Editing a nanobody against a Parabacteroides HPt domain-containing protein

Target, an HPt domain-containing protein from Parabacteroides (possibly a single domain of it): MNENDAFYNALIDVAAWDKENTLDRFMNSDSLFKKFLYKFITTDGSYVKLRSSLVERDLENAKLYSHTLKGIAANLGLVNLFDVSNNILSLLREGNLEEALRYEDALGKQYDALRDIVVEFCS

Starting nanobody (VHH): QLQLVESGGGLVQAGGSLRLSCTASGSMLNGGWFRQGPGKEREFVAVIMGPAGTKYYVDSVKGRFTISRDNAKNTLYLQMNSLKSEDTAVYYCAAAAYVGGKLGGYWGKGTRVTVSS

Predicted complex (target, then binder):
Amino acid sequence: MNENDAFYNALIDVAAWDKENTLDRFMNSDSLFKKFLYKFITTDGSYVKLRSSLVERDLENAKLYSHTLKGIAANLGLVNLFDVSNNILSLLREGNLEEALRYEDALGKQYDALRDIVVEFCS
Amino acid sequence: QLQLVESGGGLVQAGGSLRLSCTASGSMLNGGWFRQGPGKEREFVAVIMGPAGTKYYVDSVKGRFTISRDNAKNTLYLQMNSLKSEDTAVYYCAAAAYVGGKLGGYWGKGTRVTVSS
């Protein structure tokens, strides 16, 4: 099993990663996809800002950052992260902050697992 | 099927410049330049992504190479300045594009760049 197979299997297991459609978006380049996943985990602030906005009950910023995170997840093919972010956004748009807060743990688990994958496979 | 045709490769002395062009037979969502040096795997060099045209470069070419795109001509460019012998490679144009409503990835045949010291 080559290194990319182990990496892809980890992503599929954790994130329900949509390999075929995602790699097409990245011109079928493993290195390009890895670079963008690495940049998301190491440089993007949307996850941290979403969590703080939820805790602080800042509805407008929580909508902004859940929408941003949803878009990033869609671009990277991270279906589980997309689903959690979309559920949070939908609840926030209905004004249901308390139910959206119940997704904070699921959001964190997804993000932390992705960070672990990036540390192991993307330097 | 999207057809991609590279041009502009050749022999150049270290410190020199080349401009690569890649003409596509249709519109591209994302475009990029990749290269394969002797005995190496293919690596990305520069990409331009999405309608906003966000650009990314491999670290070894930052400040020396510039990717650009002319959407009206369906053409990608790679301006390569301050060339080094390590830049010697076959350079491939690549694109992500919708063809018949389906997103796909497409590659050109490559154009050879040789940088002599």

The site on the target comprises loop residues Glu20, Asn21, Met27, Asn28 and Ser29, and helical residues Asn4, Asp24, Arg25, Phe26, Ser31, Leu32, Lys35, Phe36 and Lys39. Numbering runs sequentially along each chain, with no antibody scheme applied.

All structures and binding changes come from a prediction model's assessment of each variant, and none is measured. Each candidate makes one edit to the incumbent, the best nanobody so far.

Candidate 1, Ala96Asp, early in CDR3, has lower predicted affinity than the starting design. The edit turns a methyl group into a negatively charged side chain. Neither nanobody can be placed reliably on the target, so contacts offer no explanation, and the edit is dropped.

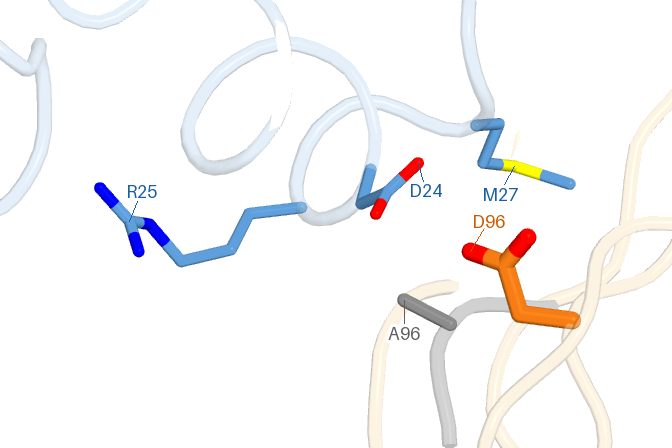
Ala96Asp with target Asp24, Arg25 and Met27; close-ups show the old side chain in gray, the new one in orange and target residues in blue. In every panel, a dashed line is a polar contact in that particular model; the text follows the consensus of the predictions, so the two can differ.

Candidate 2 is Ala95Pro, one position earlier, and the modelled interaction gets weaker. Proline restricts the backbone and removes an amide hydrogen, which may disturb the base of CDR3. With placement uncertain before and after, that remains a guess. Ala95 stays.

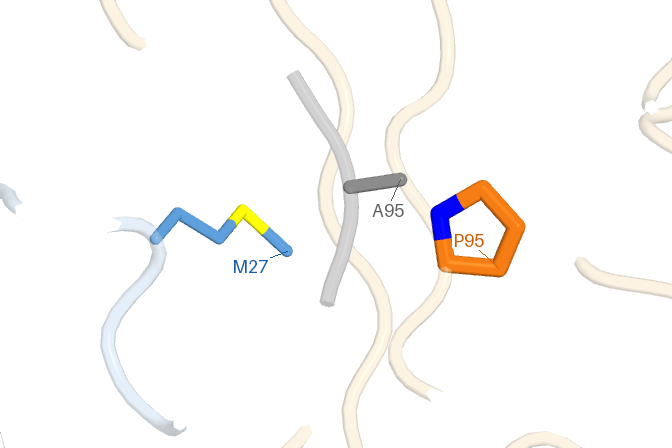
Ala95Pro with target Met27.

Candidate 3 makes Gly104Lys, late in CDR3, and predicted affinity is higher. The nanobody now settles into a defined position, with the lysine just grazing target Asp24. Attraction between opposite charges may help, as may the loss of glycine's flexibility, but so light a contact cannot decide between them. This candidate becomes the incumbent.

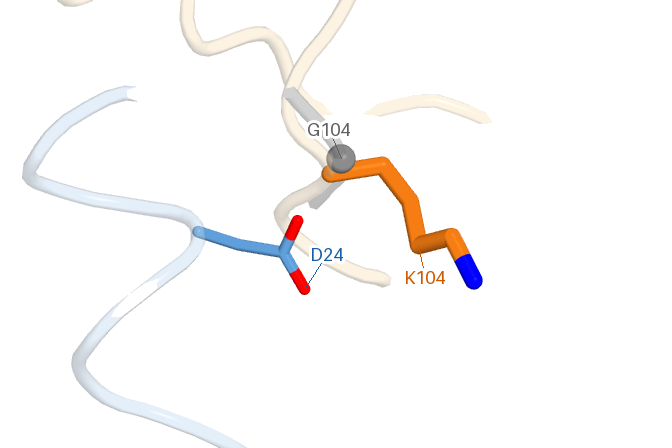
Gly104Lys with target Asp24.

Candidate 4 combines Ala96Asp with the retained Lys104, and the modelled interaction gets much weaker. In the incumbent, Ala96 rests against target Arg25; with aspartate, the complex has no dependable arrangement. A nearby arginine might seem to invite an acid, but the carboxylate may lack the room or geometry to pair with it. The edit is discarded.

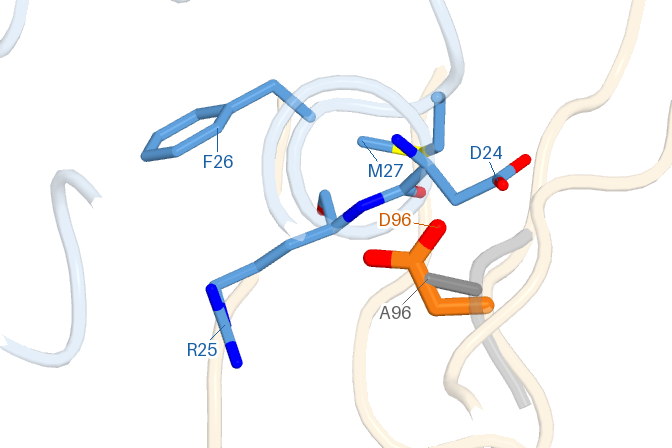
Ala96Asp overlaid on the earlier design's pose, with target Asp24, Arg25, Phe26 and Met27.

Candidate 5 is Gly32Ile, just after CDR1. Predicted affinity is far lower. Gly32 makes glancing contact with target Met27, and the isoleucine variant cannot be docked with confidence. Although isoleucine suits methionine chemically, it probably takes up space that glycine leaves open for the target. Gly32 stays.

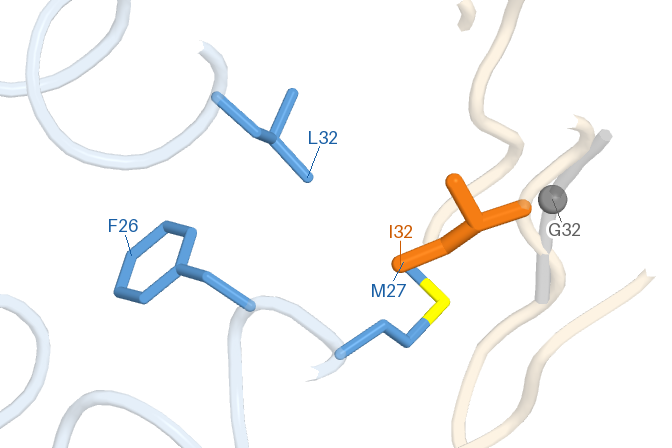
Gly32Ile overlaid on the earlier design's pose, with target Phe26, Met27 and Leu32.

Candidate 6 puts Met49Lys into CDR2, which greatly weakens the modelled interaction. Met49 lies against target Phe26, a good pairing of a flexible, sulfur-containing side chain with an aromatic ring. Lysine has similar reach but ends in a charge, which is likely costly to bury there. The binding orientation becomes uncertain, and methionine is kept.

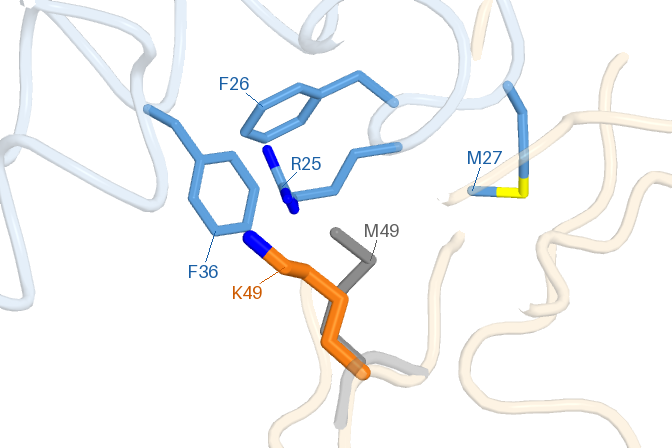
Met49Lys overlaid on the earlier design's pose, with target Arg25, Phe26, Met27 and Phe36.

Candidate 7, Gly31Leu at the end of CDR1, lowers predicted affinity. Glycine and leucine both only brush target Met27, so the added hydrophobic bulk brings no real packing. The contacts do not explain the decline. The incumbent stands.

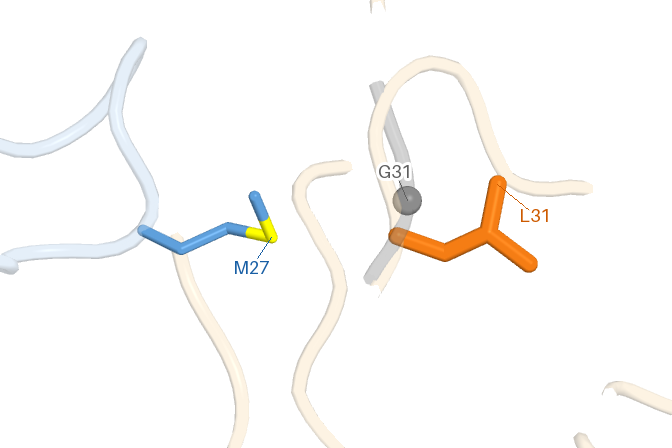
Gly31Leu with target Met27.

Candidate 8 is Gly105Val, near the end of CDR3, and the modelled interaction gets weaker. The backbone of Gly105 hydrogen-bonds to target Asp24. Valine presses against target Asp24 and Met27, but that bond disappears, as does the contact between nanobody Ala96 and target Arg25. The branched side chain may shift the loop enough to outweigh its extra packing. It is not carried forward.

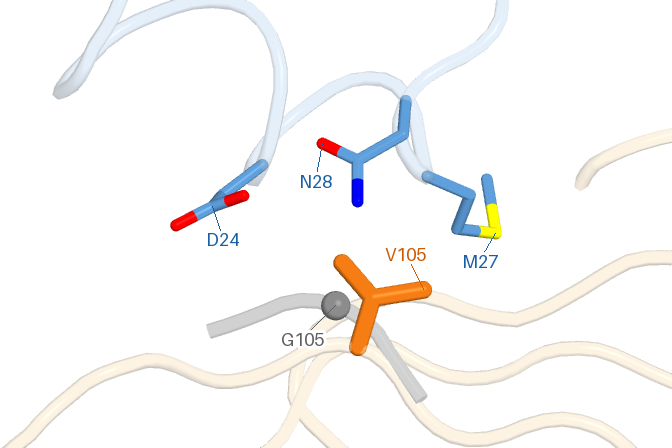
Gly105Val with target Asp24, Met27 and Asn28.

Candidate 9 makes Ala94Pro at the start of CDR3, and predicted affinity falls sharply. Ala94 offers a small nonpolar surface to target Met27, whereas the proline variant has no reliable placement. Proline plausibly distorts the strand leading into the loop. Ala94 stays.

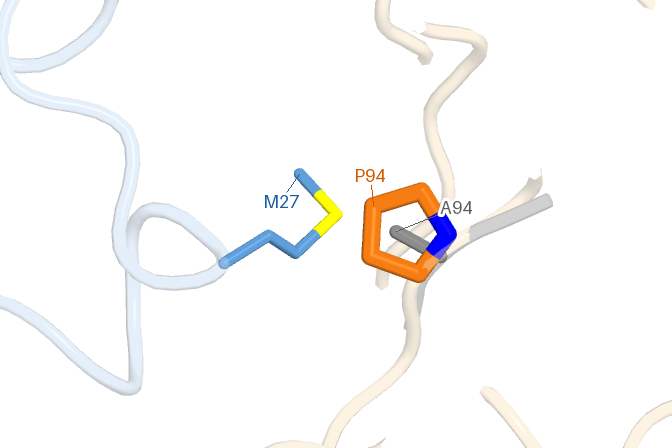
Ala94Pro overlaid on the earlier design's pose, with target Met27.

Candidate 10, Gly32Lys, gives a much weaker modelled interaction. Glycine's light contact with target Met27 gives way to an ill-defined complex. A flexible, charged side chain fares as poorly as hydrophobic isoleucine, which suggests that space is the constraint. The edit is dropped.

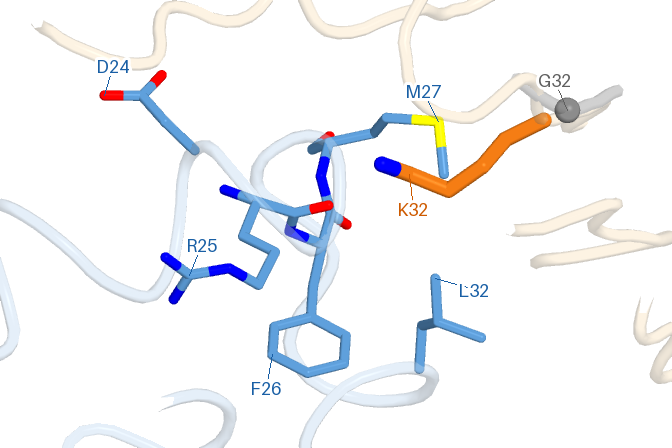
Gly32Lys overlaid on the earlier design's pose, with target Asp24, Arg25, Phe26, Met27 and Leu32.

Candidate 11 is Gly105Ala, and the modelled interaction gets stronger. Alanine keeps the backbone hydrogen bond to target Asp24 while adding packing against both Asp24 and Met27. Nanobody Trp107 also comes to rest on target Met27. A single methyl group appears to fill the available space without the disruption seen with valine. The new incumbent carries Lys104 and Ala105.

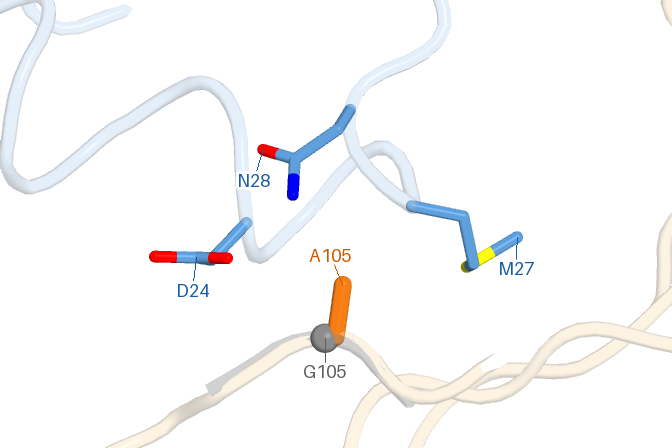
Gly105Ala with target Asp24, Met27 and Asn28.

Candidate 12 makes Ala105Leu. Predicted affinity is much lower. Where alanine supplies a backbone hydrogen bond and fits against target Asp24 and Met27, leucine leaves the nanobody without a trustworthy position. Together with valine, this points to a tight size limit. Ala105 stays.

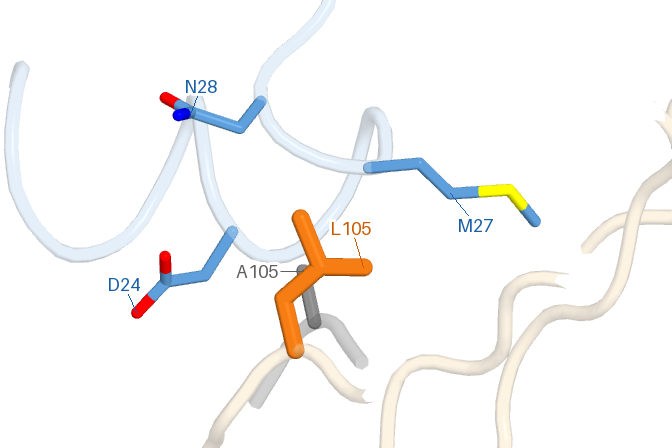
Ala105Leu with target Asp24, Met27 and Asn28.

Candidate 13, Lys104Asn, weakens the modelled interaction. Both side chains only skim target Asp24, and the differences appear elsewhere. Nanobody Ala105 loses its hydrogen bond and packing with target Asp24, and nanobody Asn30 loses its packing with target Met27. Lysine may therefore help hold this stretch of CDR3 in place, perhaps through its charge. It is retained.

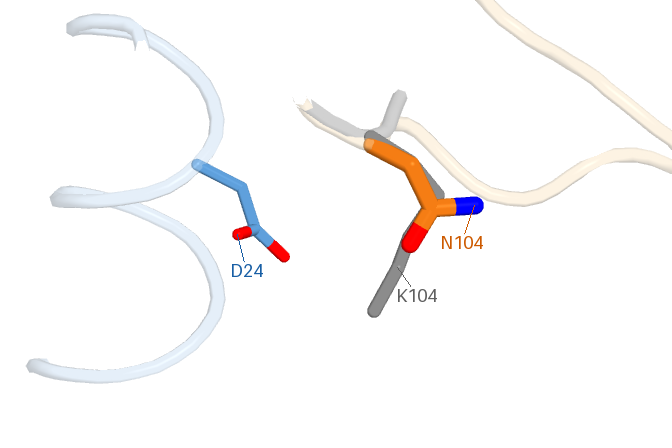
Lys104Asn with target Asp24.

Candidate 14 is Ala105Asn, and predicted affinity drops steeply. Asparagine could in principle donate a hydrogen bond to target Asp24, yet alanine's close fit at target Asp24 and Met27 is replaced by an uncertain arrangement. Size is again the simplest inference, since polar and nonpolar residues larger than alanine both do worse. The incumbent is unchanged.

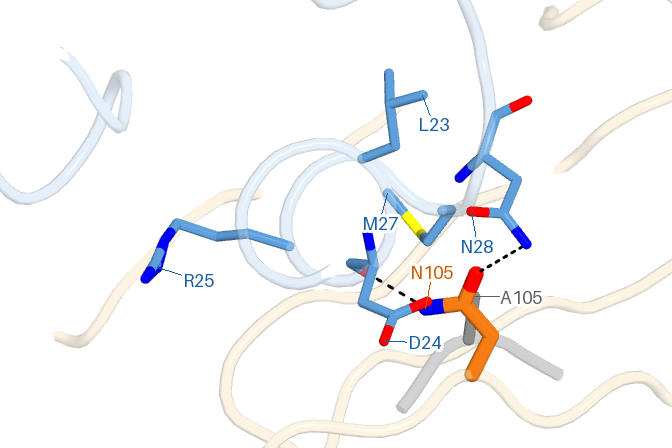
Ala105Asn with target Leu23, Asp24, Arg25, Met27 and Asn28.

Candidate 15 makes Gly32Asn, and the modelled interaction gets far weaker. The nanobody docks differently, with its residue 32 leaving target Met27 and making marginal contact with target Asn75. Hydrophobic, charged and neutral polar replacements all lose heavily here, consistent with a need for glycine's small size or backbone freedom. Gly32 is kept.

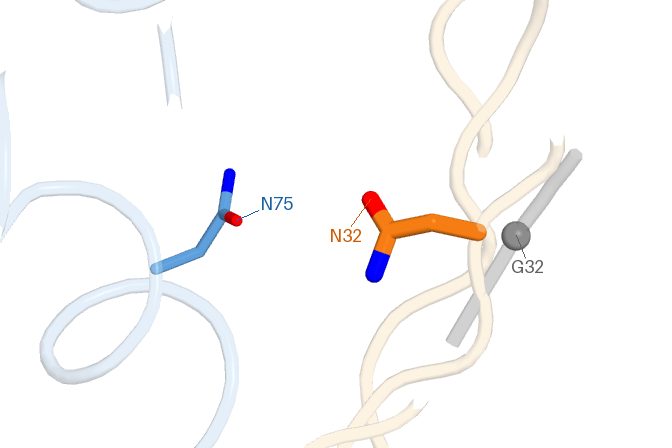
Gly32Asn with target Asn75, the earlier nanobody overlaid on the variant's pose.

Candidate 16, Gly31Ser, has higher predicted affinity. Like glycine, serine only grazes target Met27. Elsewhere, nanobody Met49 gains packing against target Leu32, while nanobody Asn30 and Val47 lose theirs with target Met27, and nanobody Ala96 with target Arg25. Serine may encourage a small resettling that the bulkier leucine does not, though these mixed changes do not clearly explain the gain. The edit is kept.

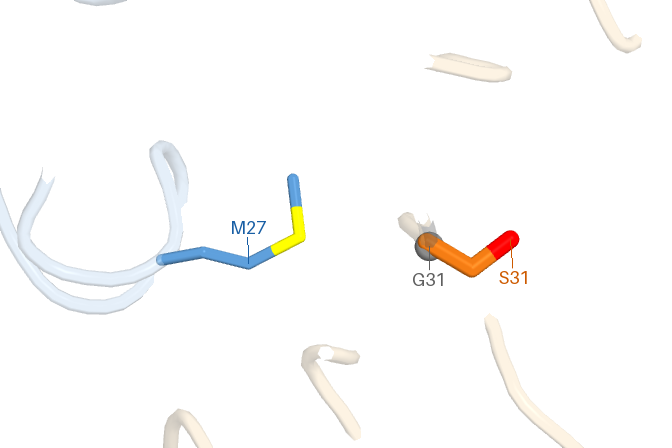
Gly31Ser with target Met27.

The best design overall is candidate 16, carrying Gly31Ser, Gly104Lys and Gly105Ala. Its predicted affinity is far higher than that of the starting nanobody, and its interface is modelled with moderate confidence.

Final nanobody: QLQLVESGGGLVQAGGSLRLSCTASGSMLNSGWFRQGPGKEREFVAVIMGPAGTKYYVDSVKGRFTISRDNAKNTLYLQMNSLKSEDTAVYYCAAAAYVGGKLKAYWGKGTRVTVSS

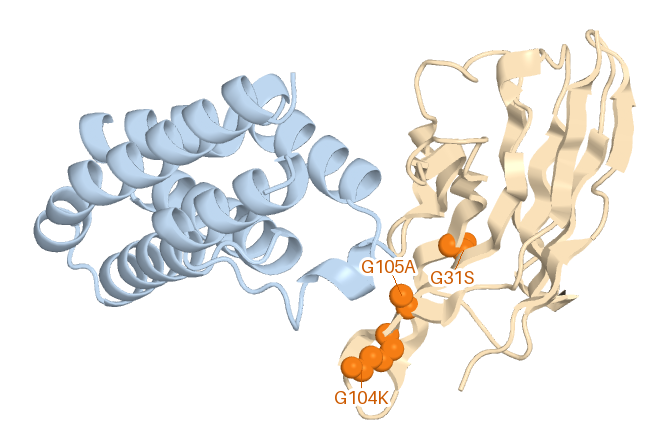
The final complex, with the target in pale blue, the nanobody in pale orange and the side chains that differ from the start as orange spheres.

The predictions favor a binder that surrounds target Met27 with nonpolar surface while leaving it room. Nanobody Phe34, Ala94 and Ala105 supply that surface, and Leu103 lies against nearby target Arg25. Hydrogen bonds frame the patch: the backbone of nanobody Ala105 bonds to target Asp24, while nanobody Asn30 and Trp107 bond to the target backbone at Arg25 and Met27, respectively.

Alongside this patch, the modelled interface uses hydrophobic and aromatic side chains. Nanobody Met49 meets target Phe26, Leu32 and Phe36, and nanobody Val47 also reaches Leu32. Nanobody Phe44 covers target Ser31, Leu32 and Lys35, with a backbone hydrogen bond to that serine, and nanobody Tyr56 lies along target Lys35, Phe36 and Lys39. Of these binder positions, only 49 is probed by an edit. Nanobody Lys62 sits near target Lys35, a possible repulsion that remains untested.

At the edited positions, the predictions favor serine at 31, glycine at 32, methionine at 49, lysine at 104 and alanine at 105. They disfavor leucine at 31, proline at 94 or 95, aspartate at 96 and lysine at 49. The most consistent pattern concerns space around target Met27: every side chain added at binder position 32, and every one larger than alanine tried at 105, lowers predicted affinity.